Interviewer: What surface of the target does the binder cover?

Designer: The target is a TonB C-terminal domain-containing protein from Spirosomataceae. The binder, a 93-residue minibinder, pairs a strand with an exposed target strand and lays its helices over neighbouring loops and helices. All structures and binding outcomes here are computed predictions, not measurements.

Interviewer: The target's sequence is: MKSSFLFLRWLRTLANIACLATLSLTATAQKMPKQTYPGRYYTSVEKLAEFPGGRDAMLRFMADHIEYPSALDRMKYKTGPMKVRFIVAPDGKLYDITVDSAPVRKVEAQRGMDDYIISIIHAIEIMPRWQPARLNGQPVAQLYTVPIQVVE

The starting binder is: MEPILKFFDPDNIEEEAKDLLQSLLDYLKNENDELSGAEIAREILESMSEEELKEEFREFLDWYFGDAPEADEEYIEEFVDFLVEEVKRVAEE

Folding the sequences together gives this model.
């Protein structure tokens, strides 16, 4: 029956959704990141780290400085969900910038995805100093996560 | 139209769930665009129970949001409910 091929593809599709949930691979392909952060950092804090001007200003900054590669657009490739993570140090400098993405579904899209990830990392690298997170009144390092996606 | 970078808005959970599902459906079509989003949604609903689907979405959202403090357990469960409702809505198209 025709649905046999579709069923097998759906089993593959369902497995890929589950794989997205367990994705741990970081793609930081072209630029050496700044030094890794050498100290303790937290995922839970009392006062969150903050971009100058707040979350809306951060999102506008990222939108202004991230470039979507024309190669992906020309292919009509759909990137899937992505996130960027970085450590906001107590002095407001950013470290350990990592972009996580859904697995690349077409080998032809890999170079374009690499370029996209580089653009995201660059946008984070050129950010002004942040106001650091606080725990017990003291500035601390915080792991910060920004989920992102592309709409058309 | 040029693609637009979109960031998660924690204050608009229903719209964010709709956008995220559309992004997932589009991503799944990269290898073969013969299927519509509705066809994919129907096959998902036929291949797993609602409880199984909620567990898959929960696991995915745990990855997607990571340690973001805005996305606590209660928020994730509400987001999962919106995602399931959206799959059902898309399946009717």
């Amino acid at each position: 029956m025709k649905s046999s091929f579709l069923f097998l593809r759906w089993l593959r599709t369902l497995a890929n959704i589950a794989c997205l949930a367990t994705l741990s691979l970081t793609a930081t392909a072209q630029k050496m990141p700044k030094q890794t952060y050498p100290g303790r950092y937290y995922t839970s804090v009392e006062k969150l780290a903050e971009f100058p001007g707040g979350r809306d200003a951060m999102l506008r900054f990222m939108a202004d400085h991230i470039e979507y590669p024309s190669a992906l657009d020309r292919m009509k490739y759909k990137t899937g969900p992505m996130k960027v993570r970085f450590i906001v140090a107590p002095d407001g400098k950013l470290y350990d910038i990592t972009v996580d993405s859904a697995p690349v579904r077409k080998v032809e899209a890999q170079r374009g995805m690499d370029d996209y990830i580089i653009s995201i990392i660059h946008a984070i690298e050129i950010m002004p100093r942040w106001q650091p997170a606080r725990l017990n009144g003291q500035p601390v390092a915080q792991l910060y996560t920004v989920p992102i996606q592309v709409v058309e | 139209m040029e693609p637009i970078l979109k960031f998660f808005d924690p204050d608009n959970i229903e719209e964010e769930a709709k956008d995220l599902l559309q992004s997932l459906l589009d991503y799944l079509k990269n290898e073969n665009d013969e299927l519509s989003g509705a066809e994919i949604a129907r096959e998902i609903l036929e291949s797993m129970s609602e409880e199984e689907l909620k567990e898959e979405f929960r696991e995915f959202l745990d990855w997607y949001f990571g340690d973001a403090p805005e996305a606590d357990e209660e928020y994730i469960e509400e987001f999962v409910d919106f995602l399931v409702e959206e799959v059902k809505r898309v399946a009717e198209e």

What does Phe7Ile do on the binder's strand, where phenylalanine touches target Leu59, Met62, Val146 and Ile148?

Designer: It is predicted to bind better and becomes the best design so far. Isoleucine trades target Ile148 for Met58 and makes a backbone hydrogen bond to Arg55. Binder Phe8 gains a backbone bond with target Pro147, so the smaller side chain may let the strands settle together.

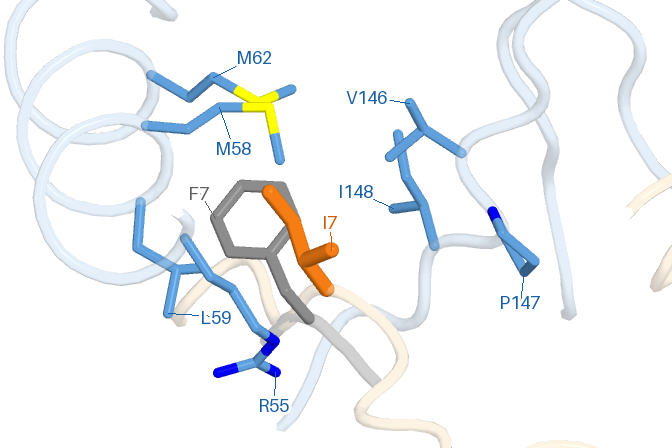
Phe7Ile near target Met58, Leu59, Met62 and Val146, with the old side chain gray, the new one orange and the target blue. Each close-up shows one of several predicted models, with close polar atoms joined by dashes; the text follows the consensus of the predictions, so the two can differ.

Interviewer: And Ile44Arg with Phe65Tyr? These helix residues touch target Ile17 and Pro147, respectively.

Designer: This candidate is expected to be a weaker binder. Tyrosine keeps its contact, but arginine only grazes the target, the binder shifts, and its Phe8 loses the new bond. A charge may suit that hydrophobic spot poorly, though either substitution could be responsible.

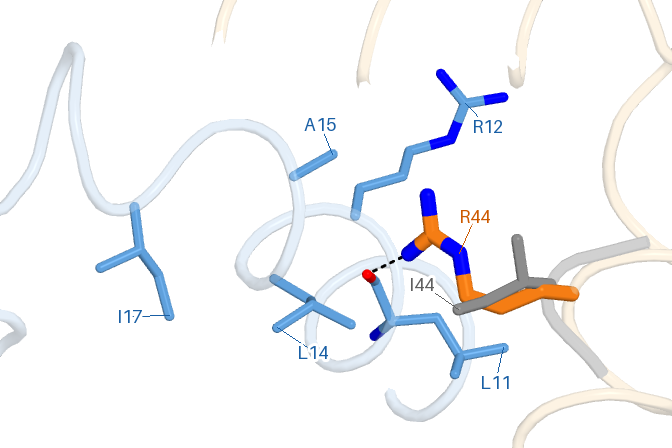
Ile44Arg near target Leu11, Arg12, Leu14 and Ile17.

Interviewer: What about Leu35Ile, in a loop that brushes target Arg9?

Designer: Predicted binding is about the same, so it is not kept. Isoleucine finds no lasting contact, suggesting the leucine contributes little.

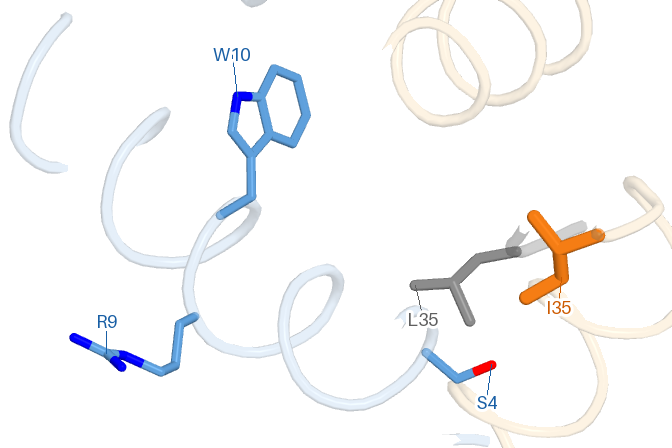
Leu35Ile near target Arg9 and Trp10.

Interviewer: Binder Phe65 rests against target Pro147. How does Phe65Leu alone fare?

Designer: It is expected to bind about as well. Leucine reaches the same proline, so an aromatic ring seems unnecessary here.

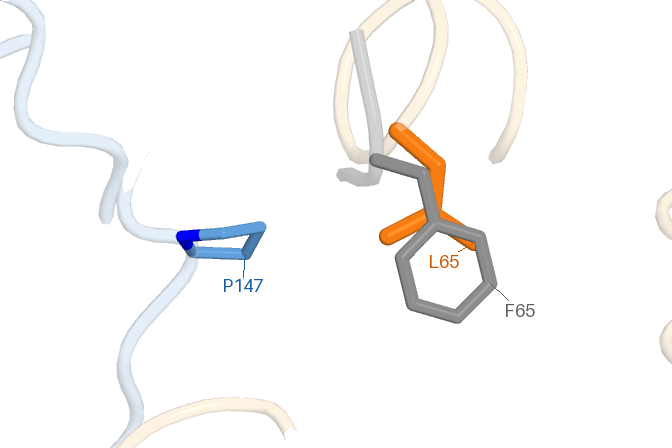
Phe65Leu beside target Pro147.

Interviewer: What of Glu39Gln with Glu43Met? The first glutamate has no regular partner, and the second touches target Trp10.

Designer: The prediction hardly moves. Glutamine stays clear of the target and methionine meets the same tryptophan, so neither appears to add anything.

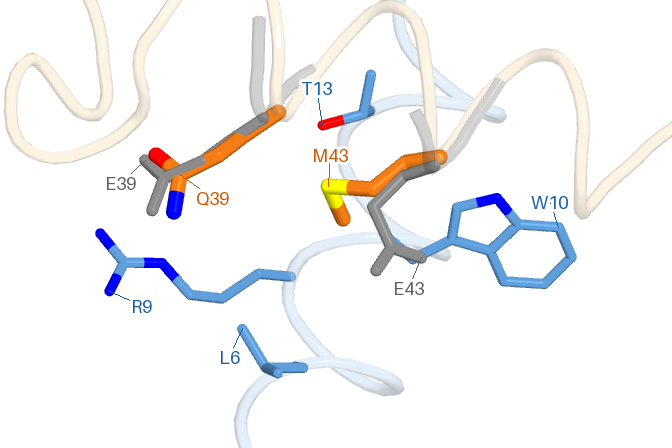
Glu43Met and Glu39Gln, with target Arg9, Trp10 and Thr13.

Interviewer: Now Asn30Glu with Tyr64Phe. The asparagine touches target Tyr77 and Arg105 and hydrogen-bonds with Lys78 and Lys106. The tyrosine touches target Pro81 and Pro147 and bonds to the Ile148 backbone.

Designer: The pair is predicted to bind worse. Glutamate forms a salt bridge with target Lys106 but loses the backbone bond to it and the Tyr77 contact. Phenylalanine still covers the prolines but has no hydroxyl to bond with Ile148. Either lost bond could matter.

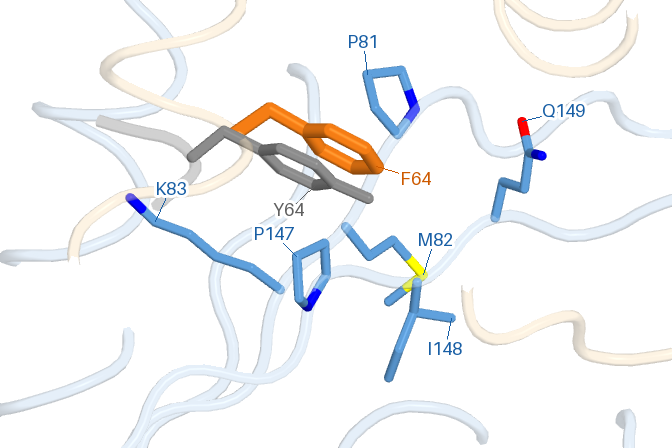
Tyr64Phe among target Pro81, Pro147 and Ile148.

Interviewer: And Glu31Asp with Trp63Ser? The glutamate forms a salt bridge with target Arg105, while the tryptophan spans target Ala21, Ser24, Pro81, Lys83, Asp100 and Ser101.

Designer: A weaker binder is expected. Aspartate keeps the bridge, but serine retains only a backbone bond to target Lys83. Losing the tryptophan's broad surface is the likelier cause, though it is not isolated.

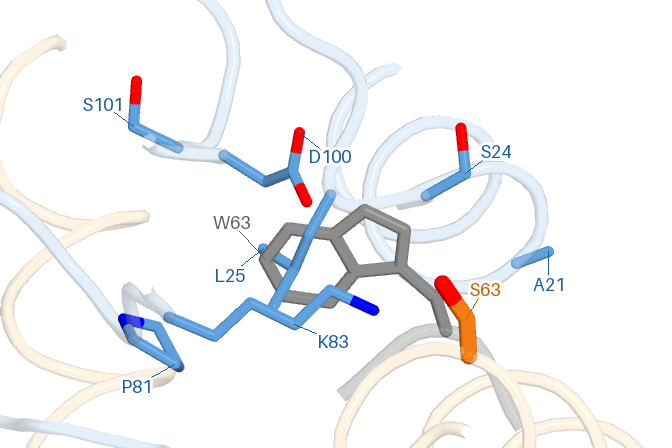
Trp63Ser near target Ala21, Pro81, Lys83 and Asp100.

Interviewer: Back on the strand, binder Leu5 touches target Ile148. What happens with Leu5Val?

Designer: Predicted binding stays level. Valine meets target Ile66, Tyr68 and Tyr116 instead, while binder Tyr64 loses its hydrogen bond. Gains and losses may cancel.

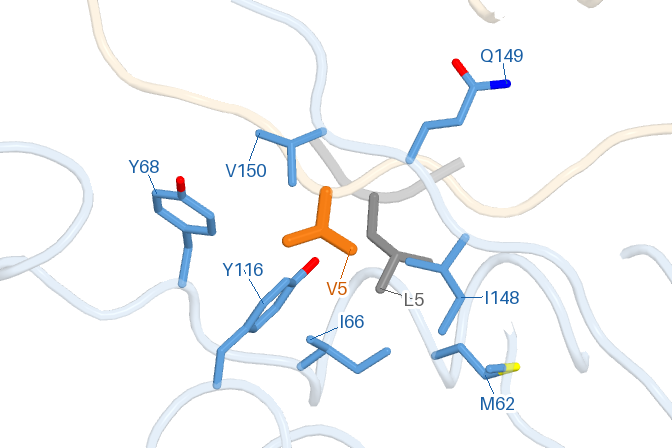
Leu5Val near target Ile66, Tyr68, Tyr116 and Ile148.

Interviewer: What about Asp26Arg with Glu31Asp? Binder Asp26 lies against target Lys78, and binder Glu31 pairs with target Arg105.

Designer: No real change is predicted. Arginine adds a salt bridge to target Glu152 and bonds to the Thr79 and Val150 backbones, and aspartate keeps its bridge. Such polar contacts may merely replace bonds to water.

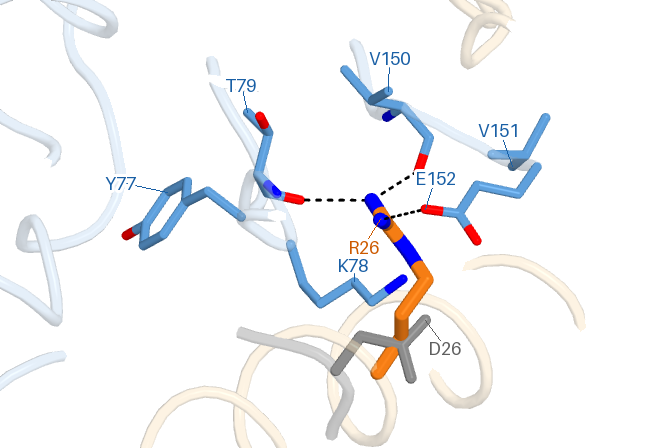
Asp26Arg near target Lys78, Thr79, Val150 and Glu152.

Interviewer: And Leu35Glu with Tyr64Ser? The leucine skims target Arg9, and the tyrosine covers target Pro81 and Pro147 while bonding to Ile148.

Designer: This candidate is predicted to bind far worse. Glutamate has no stable partner, serine hardly reaches the target, and the binder shifts, losing its Phe8 bond with target Pro147. Removing the ring from the prolines probably does most of the harm, though the added charge may contribute.

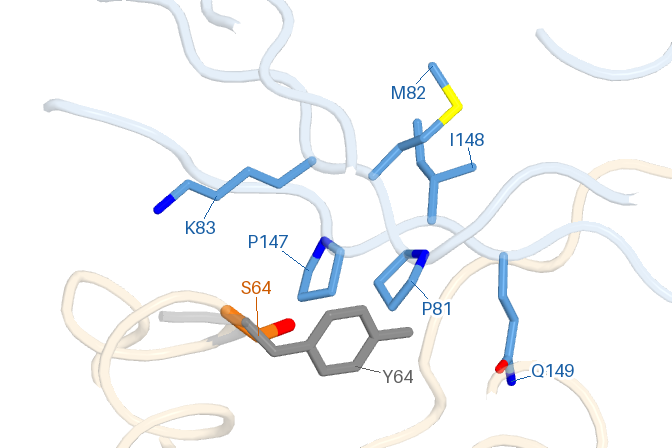
Tyr64Ser near target Pro81, Lys83 and Pro147.

Interviewer: Binder Ser23 lightly touches target Gly80 and Pro81. What does Ser23Tyr do?

Designer: It is expected to be a weaker binder, although tyrosine bonds to target Thr79, Gly80 and Val150. Binder Phe8 and Asn30 each lose a backbone bond, so the bulky ring may push neighbouring parts out of place.

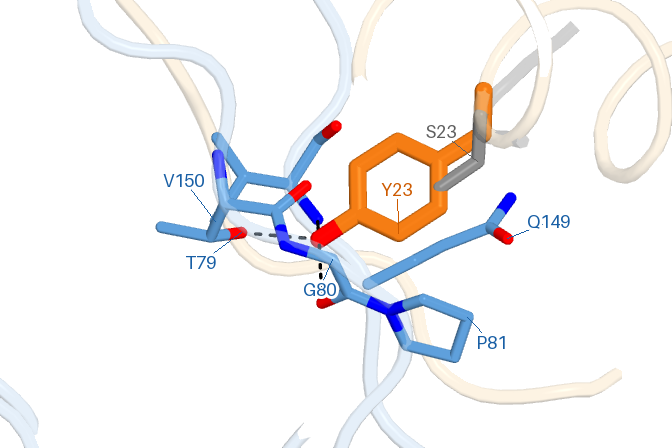
Ser23Tyr among target Thr79, Gly80, Pro81 and Val150.

Interviewer: What about Ser23Thr with Tyr64Trp? The serine brushes target Gly80 and Pro81, and the tyrosine lies on Pro81 and Pro147.

Designer: Together they are predicted to bind better, and both join Phe7Ile in the best design so far. Threonine fits against target Gly80 and Pro81 and hydrogen-bonds to Gln149. Tryptophan covers both prolines and Ile148 and bonds to the target's Met82 backbone. Each plausibly fills space while supplying a bond, but the credit cannot be divided.

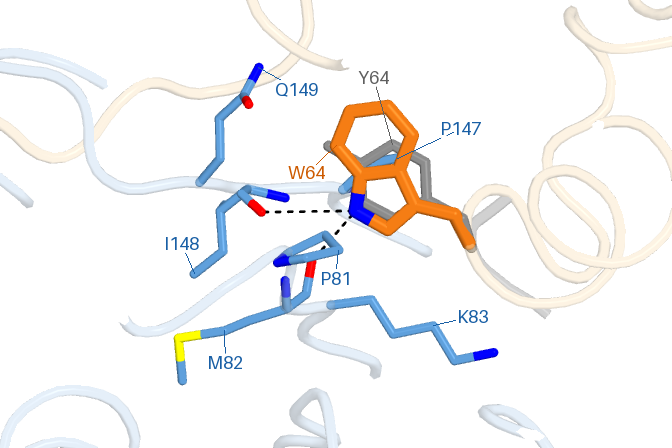
Tyr64Trp among target Pro81, Met82, Pro147 and Ile148.

Interviewer: Now Leu28Ala with Met48Tyr. The leucine grazes target Arg105, and the methionine has no consistent contact.

Designer: Expected binding is much the same. Alanine meets target Phe7 and tyrosine meets target Phe5, near the start of that chain, apparently to little effect.

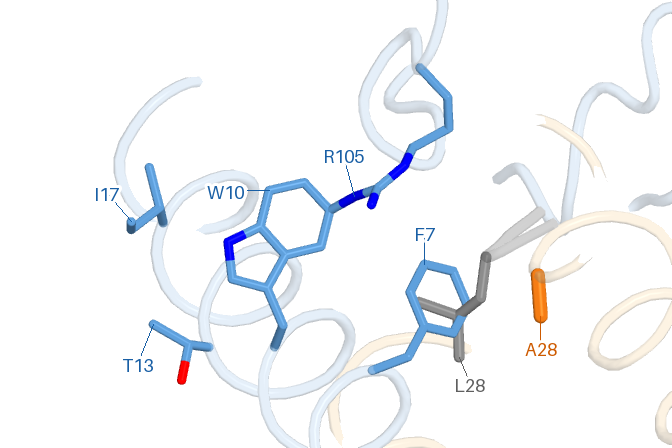
Leu28Ala with target Phe7, Trp10 and Arg105.

Interviewer: And Met48Tyr alone, replacing that same unengaged methionine?

Designer: It too leaves the prediction essentially unchanged. This time tyrosine finds no lasting partner, so its contact with target Phe5 looks unreliable.

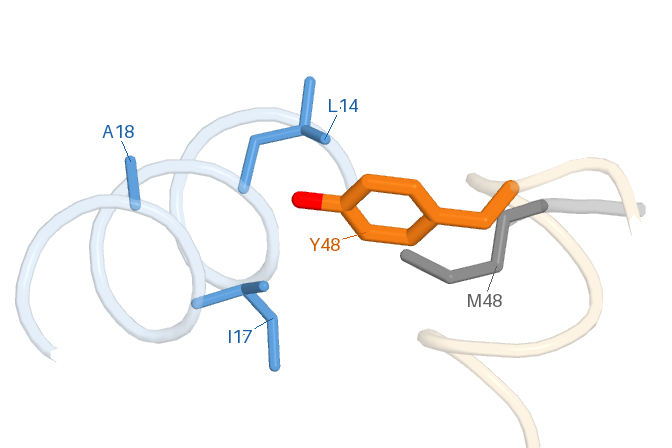
Met48Tyr with target Leu14, Ile17 and Ala18.

Interviewer: Binder Ile7 touches target Met58, Leu59, Met62 and Val146. What does Ile7Leu do?

Designer: It is predicted to bind about equally, so isoleucine stays. Leucine keeps the three helix contacts, loses target Val146 and makes a backbone bond to Arg55. Either branched aliphatic shape seems to fit.

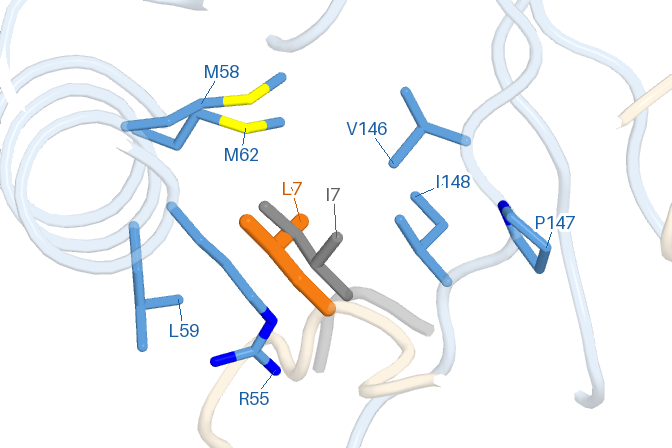
Ile7Leu near target Arg55, Met58, Leu59 and Met62.

Interviewer: What of Tyr27Leu with Glu70Gly? The tyrosine touches target Thr79, Gly80, Ala102, Pro103 and Arg105, bonding to the Pro103 backbone. The glutamate just reaches target Leu48.

Designer: The pair is predicted to bind worse. Leucine touches target Ile17, Gly80 and Ala102 without that bond, and glycine makes no regular contact. The tyrosine probably helps hold both target loops, though glycine's flexibility could also cost something.

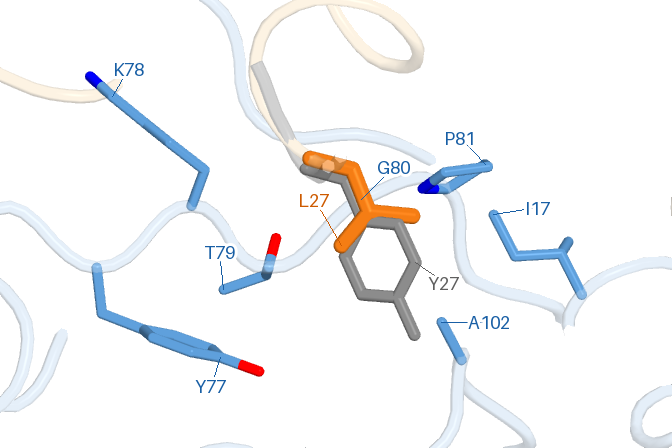
Tyr27Leu near target Ile17, Thr79, Gly80 and Ala102.

Interviewer: And Asp9Gln with Leu35Ile? The aspartate skims target Arg55, and the leucine now has no stable partner.

Designer: Binding is expected to hold steady. Glutamine also skims target Arg55 and isoleucine touches target Leu6, so both positions seem peripheral.

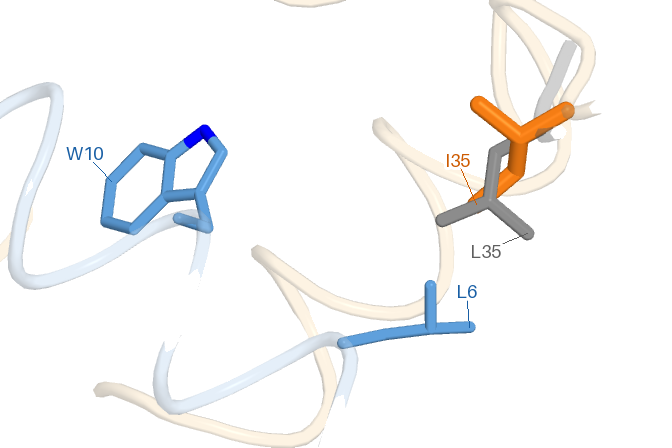
Leu35Ile near target Leu6 and Trp10.

Interviewer: What about Ile4Val with Phe60Ile? The isoleucine's backbone pairs with target Val151, and the phenylalanine touches target Pro81.

Designer: This is expected to be a stronger binder, and both substitutions are kept. Valine preserves the pairing, while the new isoleucine only brushes target Ile17 and Ala21. Binder Leu20, Glu43 and Trp63 gain contacts with target Pro81, Trp10 and Met82, respectively. Less bulk may let the helices settle, but neither substitution is isolated.

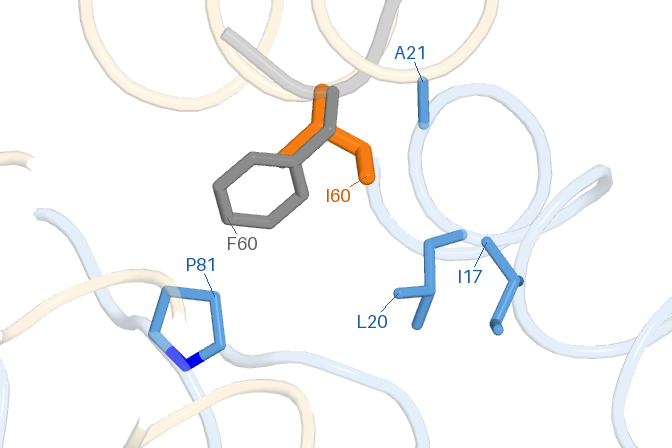
Phe60Ile near target Ile17, Ala21 and Pro81.

Interviewer: Which design comes out best overall?

Designer: That last candidate, carrying Ile4Val, Phe7Ile, Ser23Thr, Phe60Ile and Tyr64Trp. It is predicted to bind far better than the start, with a confidently modelled interface.

Its sequence is: MEPVLKIFDPDNIEEEAKDLLQTLLDYLKNENDELSGAEIAREILESMSEEELKEEFREILDWWFGDAPEADEEYIEEFVDFLVEEVKRVAEE

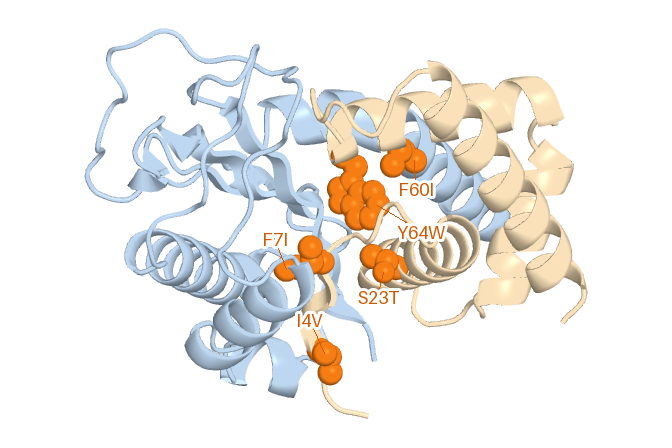
The final complex, with the target pale blue, the binder pale orange and the changed side chains as orange spheres.

Interviewer: So what does this target want from a binder?

Designer: The predictions favor a strand whose positions 4, 6 and 8 pair with target Val151, Gln149 and Pro147, with isoleucine or leucine at 7 against target Met58, Leu59 and Met62. Around target Pro81, they favor tryptophans at binder positions 63 and 64, a compact threonine at 23 and isoleucine at 60. They also favor keeping binder Tyr27 and Asn30 bonded to the target's loops, with an acid at 31 facing Arg105. Much of this rests on paired substitutions.

They disfavor a bulky ring at binder position 23 and, less certainly, arginine at 44 or shrinking the aromatics at 27, 63 and 64. Extra contacts bring no predicted gain on their own, and candidates that break the backbone bond between binder Phe8 and target Pro147 are consistently predicted to bind worse.